Design review of a minibinder against a mycobacterial DUF222 protein

A phenylalanine on one of the target's helices marked the middle of the site, with a tryptophan and several charged residues around it. The target was a DUF222 domain-containing protein from Mycobacteriales, and the binder was a 71-residue miniprotein that faced it with its second and third helices.

Target sequence: MTLIMNKQLAWELADQLGADMSDEERTAVFVTLGSGDHTAAIHRLINIATKCRHSLPIGTAKRFHAWAHAHHLQDRYAQILARIEAACITEAGLMHEARDGVRATDL

Starting binder: MREEIERLIREYEEVLKTFDLEAAEKLLRKVDRFYQENKDKMSDKQKSIVRSLLSSLASRIQKIREYERSQ

Co-folded model of the target and the binder:
């Protein structure tokens, strides 16, 4: 995984949370992104998403899951990663339910 | 798209001439909305420019807020 993928994930998370962030949260996120510390930005964005119980699109959640494993952060995010894994099983559609996988990924 | 981004840059340059928190916050919201509505139509270069405006405005706002707290 390249350093460019950290930047891409950080901005993708910021894009998804967008209007759900307060003005103060948005400002802090943009300052962190501008500093180039994309790992810190990702941590901040995930904390915001968890606090607000924001549902991420399953594609974004999968990219965060891959990012966390690539950076050996499985222990830090264990509960979130378990929820993402469960949502991925539901999305596979083996249970014949037409559910949006995003709805099953509460952070 | 290019013309709209150039206008935002000029507004940013005007904001830099003042220490007006409300003006900076208003412009940040305007740039953020513009970005959210148009990012799928932007080139990578255009996205980089607009993202720089977002981060620069955010840093400016933080500095103004810190100054006001120290008064």
């Amino acid at each position: 995984m390249t350093l460019i993928m950290n930047k891409q994930l950080a901005w993708e998370l910021a894009d998804q949370l967008g209007a759900d962030m307060s003005d103060e949260e948005r400002t802090a996120v943009f300052v962190t992104l501008g500093s180039g510390d994309h790992t810190a930005a990702i941590h901040r964005l995930i904390n915001i998403a968890t606090k607000c119980r924001h549902s991420l699109p399953i594609g974004t959640a999968k990219r965060f899951h891959a990012w966390a494993h690539a950076h050996h952060l499985q222990d830090r995010y264990a509960q979130i990663l378990a929820r993402i894994e469960a949502a991925c099983i539901t999305e596979a559609g083996l249970m014949h339910e037409a559910r949006d996988g995003v709805r099953a990924t509460d952070l | 798209m290019r013309e709209e981004i150039e206008r935002l840059i000029r507004e940013y340059e005007e904001v830099l001439k003042t220490f007006d928190l409300e003006a900076a916050e208003k412009l940040l919201r305007k740039v953020d909305r513009f970005y959210q509505e148009n990012k799928d139509k932007m080139s990578d270069k255009q996205k980089s420019i607009v993202r720089s405006l977002l981060s620069s405005l955010a840093s400016r706002i933080q500095k103004i807020r810190e100054y006001e707290r120290s008064q």

All structures and binding effects were computed, and none was measured. Each mutant was made from the best design so far, called the parent, and compared with it.

The first mutation, A58I, changed a helix 3 alanine that lay against the target's Thr27, Phe30 and Val31. Predicted affinity fell sharply. The mutant could not be placed on the target with confidence, which suggested that a branched side chain did not fit the space occupied by alanine's methyl group.

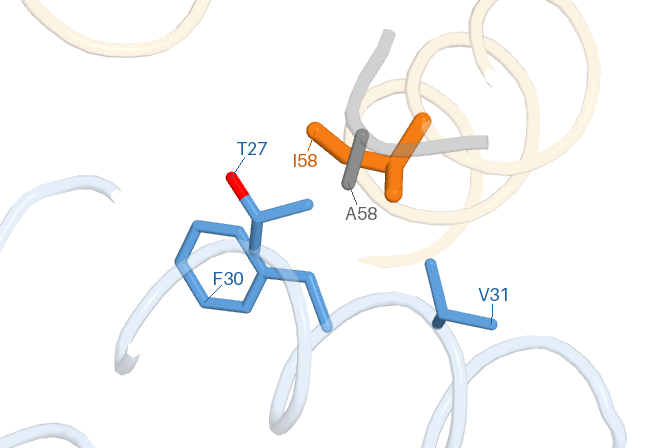
A58I is shown with the old side chain in gray, the new one in orange, and target residues Thr27, Phe30 and Val31 in blue. The close-ups each come from a single predicted structure, whose polar contacts are dashed; the text goes by what most predictions agree on, which may be fewer bonds.

L28M replaced a helix 2 leucine that touched target Phe30. It was predicted to be neutral and was not kept. The methionine reached target Thr27 as well as Phe30, and binder Ser55 gained a hydrogen bond to the Phe30 backbone, but binder Leu54 lost contact with target Trp11. The gains and the loss may have cancelled.

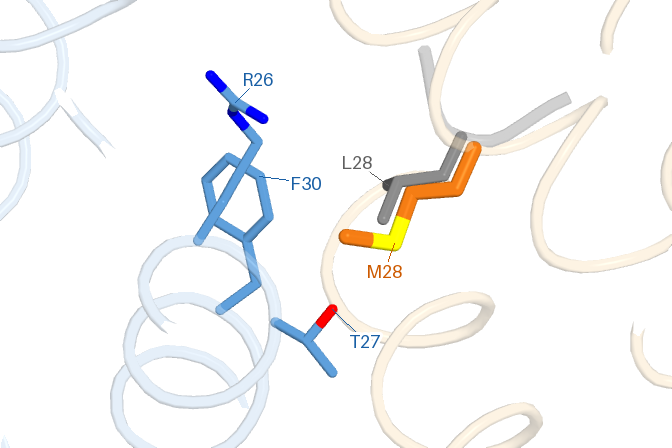
L28M is shown beside target Arg26, Thr27 and Phe30.

In helix 3, R51L exchanged an arginine resting on target Trp11 for leucine. The predicted effect was strongly negative, and no reliable binding arrangement emerged. Arginine can lay its long chain and flat, charged tip along an indole ring, and the shorter leucine probably could not replace that interaction.

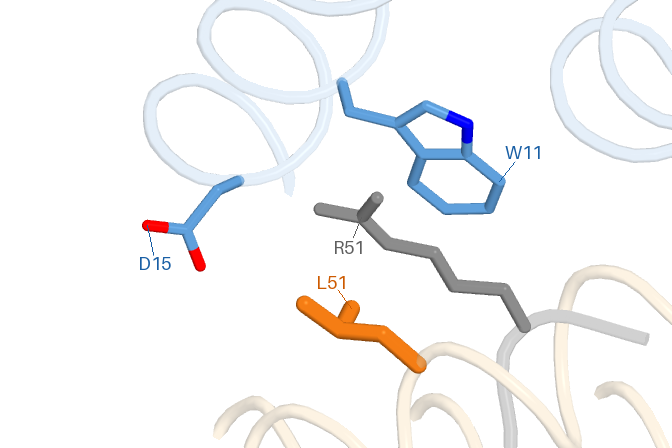
R51L is shown with target Trp11 and Asp15.

A58L put leucine where the binder's alanine met target Thr27, Phe30 and Val31. This was predicted to be highly deleterious, and the binder's position became uncertain. Moving the branch one carbon farther from the backbone than in isoleucine apparently did not relieve the crowding.

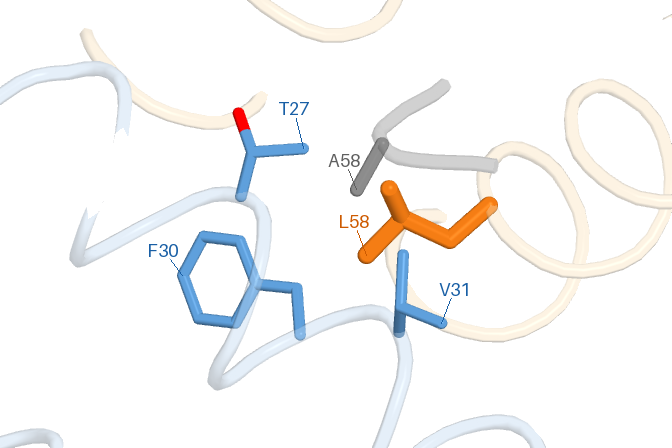
A58L is shown against target Thr27, Phe30 and Val31.

R29Y substituted tyrosine for the helix 2 arginine that formed a salt bridge with target Asp23. Predicted affinity was essentially unchanged, and the parent was retained. The tyrosine found no stable partner, and binder Lys39 lost its contact with target Asp15. The contacts did not explain why these losses cost so little.

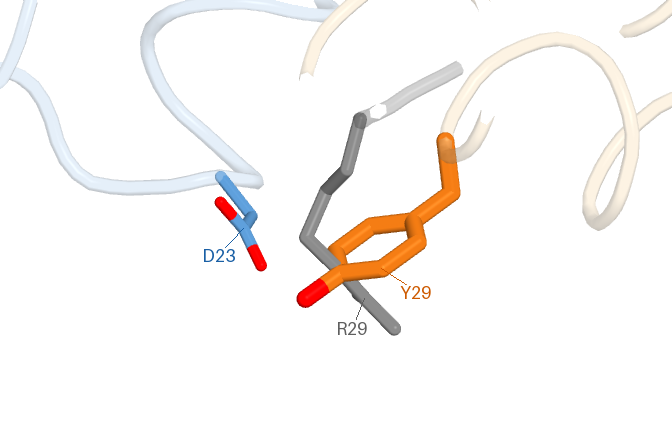
R29Y is shown near target Asp23.

Y35W enlarged a helix 2 aromatic residue that leaned on target Asp15. The predicted effect was neutral, so tyrosine stayed. The tryptophan only grazed Asp15, suggesting that a larger ring had little to offer a small, charged partner.

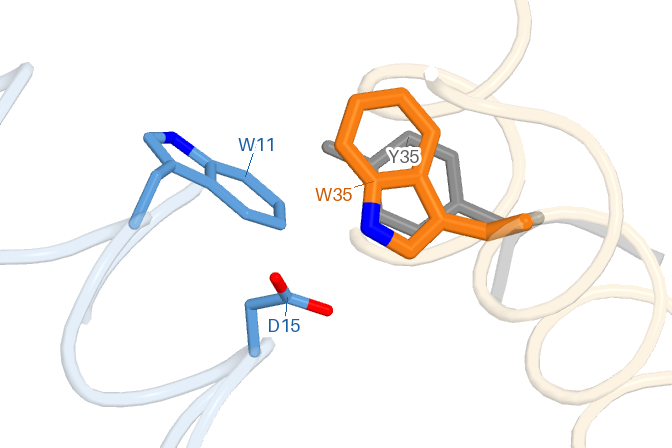
Y35W is shown with target Trp11 and Asp15.

With A58R, a long, charged side chain replaced the alanine facing target Thr27, Phe30 and Val31. Predicted affinity dropped steeply, and the modelled complex was unreliable. Despite its flexibility, arginine probably needed too much room, and burying its charge may have added a further cost.

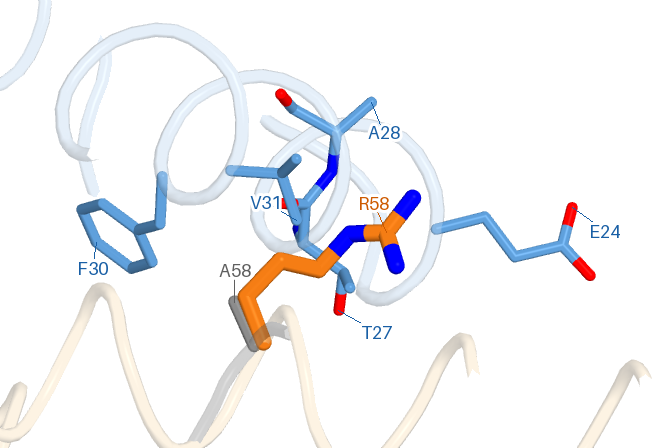
A58R is overlaid on the parent complex near target Thr27, Phe30 and Val31.

L54E introduced an acid at the helix 3 leucine that spanned target Trp11 and Phe30. The mutation was predicted to be strongly deleterious. No trustworthy placement was found, as might be expected when a carboxylate, which favors water, is put against two aromatic rings.

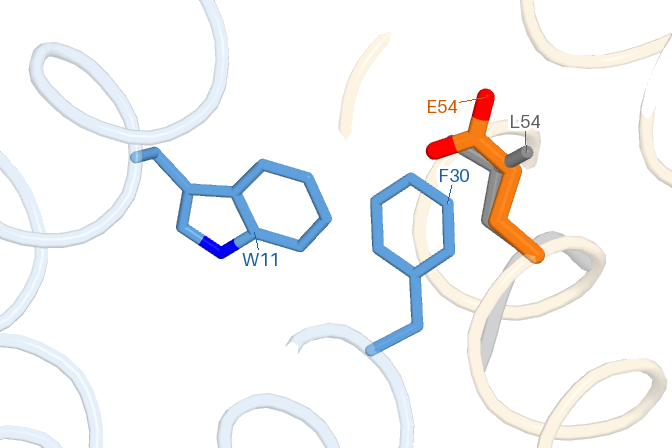
L54E is overlaid on the parent complex with target Trp11 and Phe30.

Y35N swapped the tyrosine lying against target Asp15 for a small amide. Predicted affinity rose, and this mutant became the parent. Asn35 formed a hydrogen bond to Asp15, while binder Leu28 gained contact with target Arg26 and binder Gln36 with target Gly18. Binder Glu25 also came close to target Asp23, pairing two negative charges. A short hydrogen bond donor seemed to suit Asp15 better than either aromatic residue, and it may have let helix 2 settle closer.

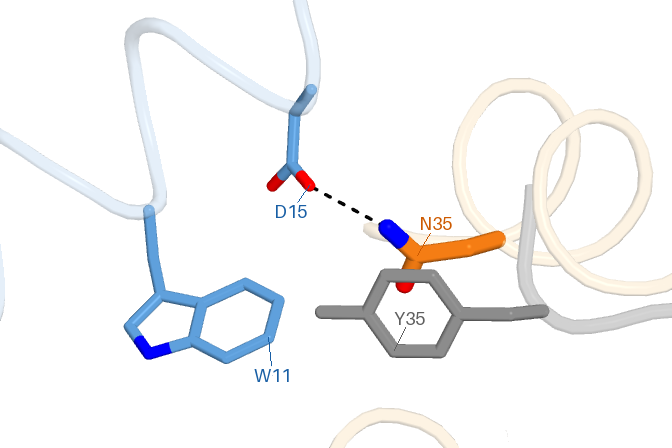
Y35N is shown with target Trp11 and Asp15.

On the new parent, L54Q replaced the leucine touching target Trp11 and Phe30 with glutamine. The predicted effect was large and negative, with no dependable model of the complex. Because glutamine is uncharged, charge alone could not account for both results at this position. The likelier common cause was loss of hydrophobic packing against the two rings.

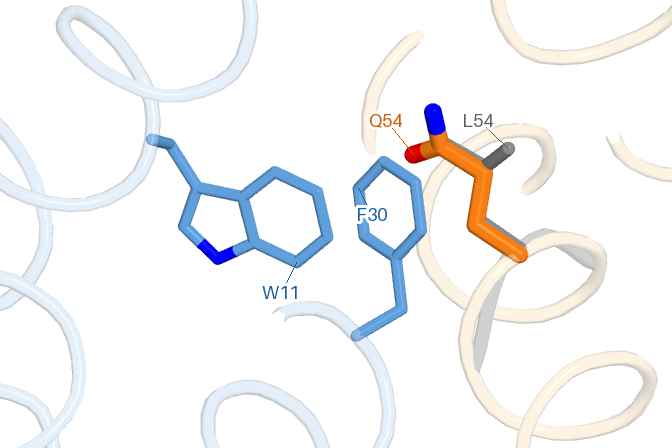
L54Q is overlaid on the parent complex beside target Trp11 and Phe30.

D32S shortened a helix 2 aspartate that touched target Arg26 and Phe30 and formed a salt bridge with the arginine. Predicted affinity fell a long way. Serine still touched both and hydrogen bonded to Arg26, but the salt bridge was gone, as was the one between binder Arg29 and target Asp23. Binder Leu28 also traded target Arg26 for Thr27. A neutral hydrogen bond appeared to be a poor substitute for the charge pair in aligning helix 2.

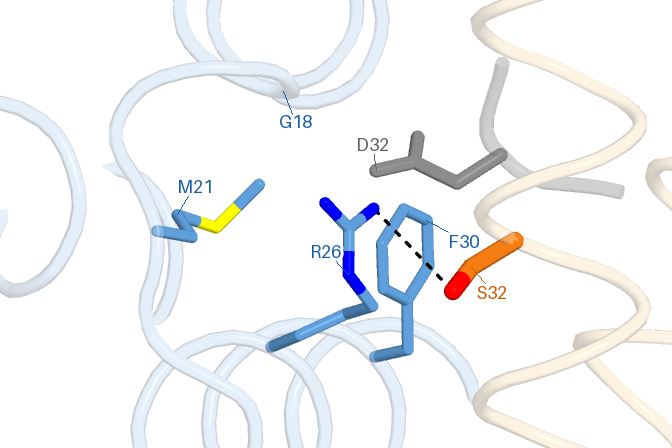
D32S is shown among target Gly18, Met21, Arg26 and Phe30.

R29Y was then repeated with Asn35 present, again replacing the arginine paired with target Asp23. This time it was predicted to be deleterious. The tyrosine merely brushed target Arg26, and binder Glu25 was no longer close to Asp23. The salt bridge may have mattered more once helix 2 had adjusted, so a neutral result on one parent was no guarantee on another.

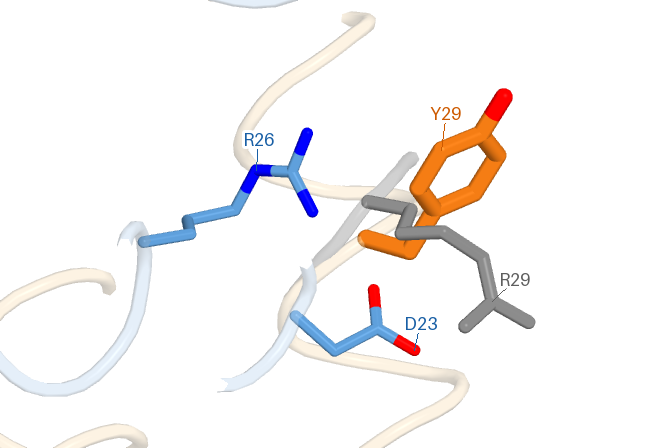
R29Y is shown with target Asp23 and Arg26.

A58L was also repeated on this parent, in which the alanine touched target Thr27 and Phe30. Predicted affinity again fell heavily, and the binder had no well-defined position. The change in helix 2 had apparently opened no extra room beneath helix 3.

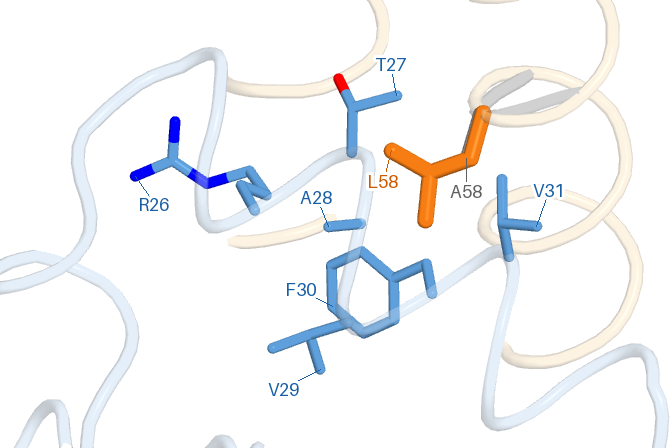
A58L is overlaid on the parent complex near target Arg26, Thr27, Phe30 and Val31.

E25N put a shorter, neutral amide in place of the helix 2 glutamate near target Asp23. The mutation was predicted to be beneficial and was carried forward with Y35N. Asn25 lay against Asp23 without bringing a second negative charge to it. Relief of repulsion was the likeliest explanation, although the shorter side chain may also have fitted better.

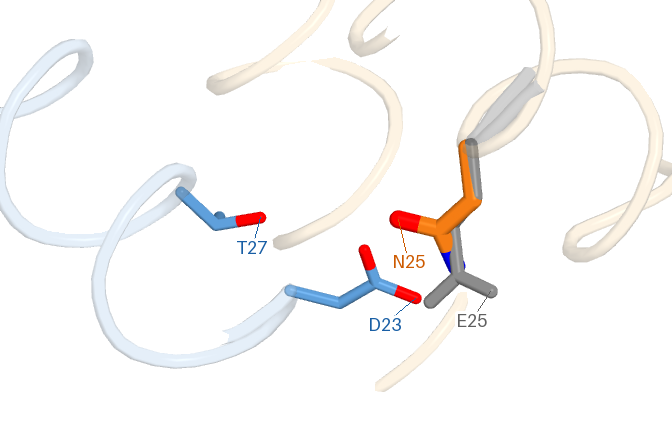
E25N is shown beside target Asp23 and Thr27.

In this doubly mutated parent, A58H placed an imidazole ring at the alanine contacting target Thr27, Phe30 and Val31. The predicted effect was severely negative. The binder shifted, and the histidine met target Arg26, Thr27 and Phe30. Binder Leu28 lost both Arg26 and Phe30, and binder Arg29 lost its salt bridge to target Asp23. Making room for the ring seemed to pull helix 2 away from its partners.

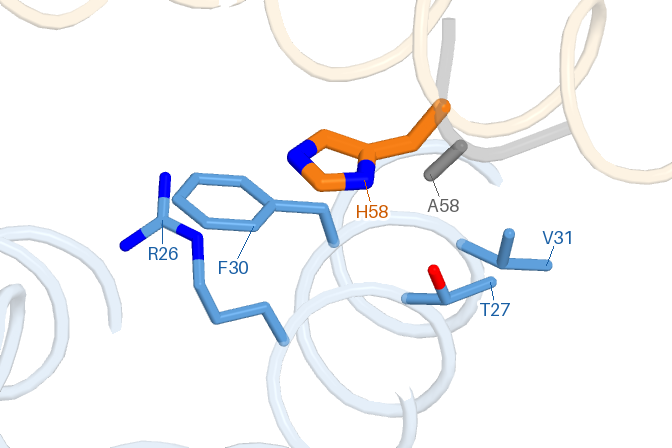
A58H is shown with target Arg26, Thr27, Phe30 and Val31.

R29E reversed the charge of the binder arginine paired with target Asp23. A large fall in predicted affinity followed. The binder adopted a different arrangement, with Glu29 against target Gly34 and Ser35 and hydrogen bonded to the Ser35 backbone. Repulsion from Asp23 probably disfavored the original placement, which would explain why an acid cost more here than tyrosine had.

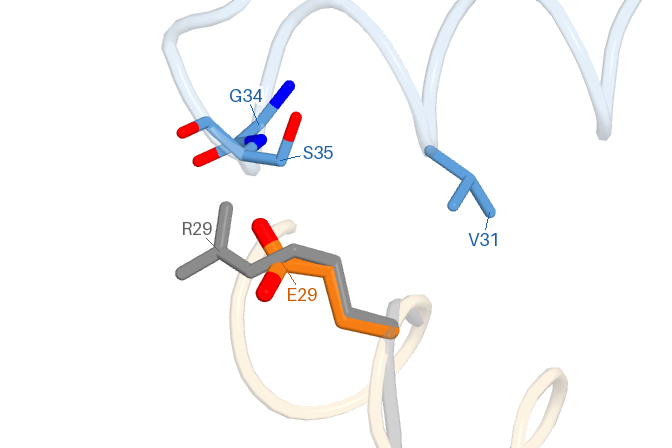
R29E is shown with the parent superposed, near target Val31, Gly34 and Ser35.

D32S was tried again with both asparagines in place, removing the aspartate that touched target Phe30 and paired with target Arg26. It was predicted to be very deleterious, and this time no convincing complex formed in the model. The result on two parents supported the idea that this salt bridge anchored helix 2.

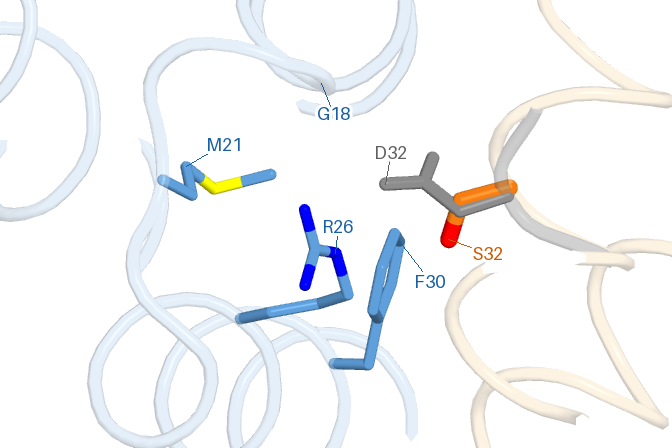
D32S is overlaid on the parent complex with target Gly18, Met21, Arg26 and Phe30.

A58I was likewise revisited at the alanine lying against target Thr27, Phe30 and Val31. Predicted affinity fell far below the parent's. The isoleucine touched target Arg26, Thr27 and Phe30, but with the binder docked differently, again suggesting that the parent's arrangement could not hold a large residue here.

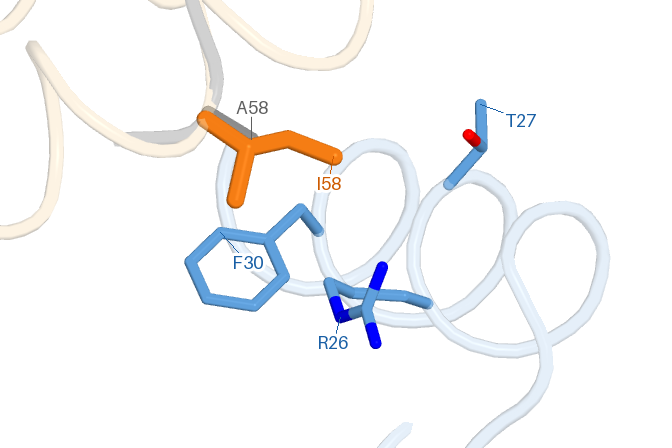
A58I is shown with the parent superposed, beside target Arg26, Thr27 and Phe30.

Q36A trimmed a helix 2 glutamine that contacted target Asp15 and Gly18. The mutation was predicted to be neutral and was not adopted. Alanine kept only a glancing contact with Asp15, so the glutamine's contacts probably contributed little.

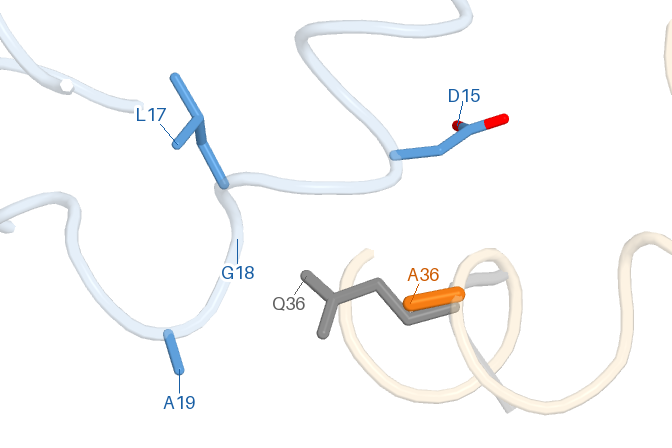
Q36A is shown with target Asp15, Leu17, Gly18 and Ala19.

The best design overall carried Y35N and E25N. Its predicted affinity was far above that of the starting binder, and its interface was modelled with confidence.

Final binder: MREEIERLIREYEEVLKTFDLEAANKLLRKVDRFNQENKDKMSDKQKSIVRSLLSSLASRIQKIREYERSQ

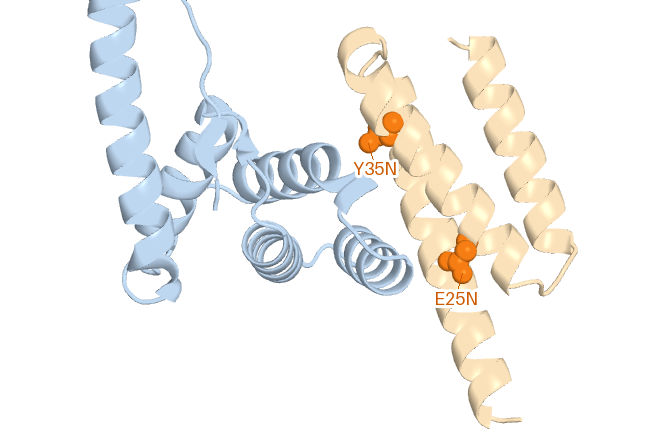
The whole final complex is shown with the target in pale blue, the binder in pale orange, and the side chains changed by E25N and Y35N as orange spheres.

On helix 3, the predictions favored a close fit to the target's aromatic and nonpolar surface. Binder position 58 needed to stay small against target Thr27, Phe30 and Val31, since isoleucine, leucine, histidine and arginine all sharply lowered predicted affinity relative to alanine. Position 54 favored hydrophobic leucine over glutamate or glutamine against target Trp11 and Phe30. Added hydrophobicity was no general remedy, however, because position 51 favored arginine over leaucine beside Trp11.

On helix 2, the predictions favored side chains matched to the target's charges: Asp32 opposite target Arg26, Arg29 opposite target Asp23, and small neutral amides at positions 25 and 35 beside target Asp23 and Asp15. Both predicted gains came from those amides. Methionine at binder position 28 and alanine at 36 were tolerated without benefit. The changes to avoid were bulk at 58, polarity at 54, loss of the charged residues at 29, 32 and 51, and an acid facing target Asp23.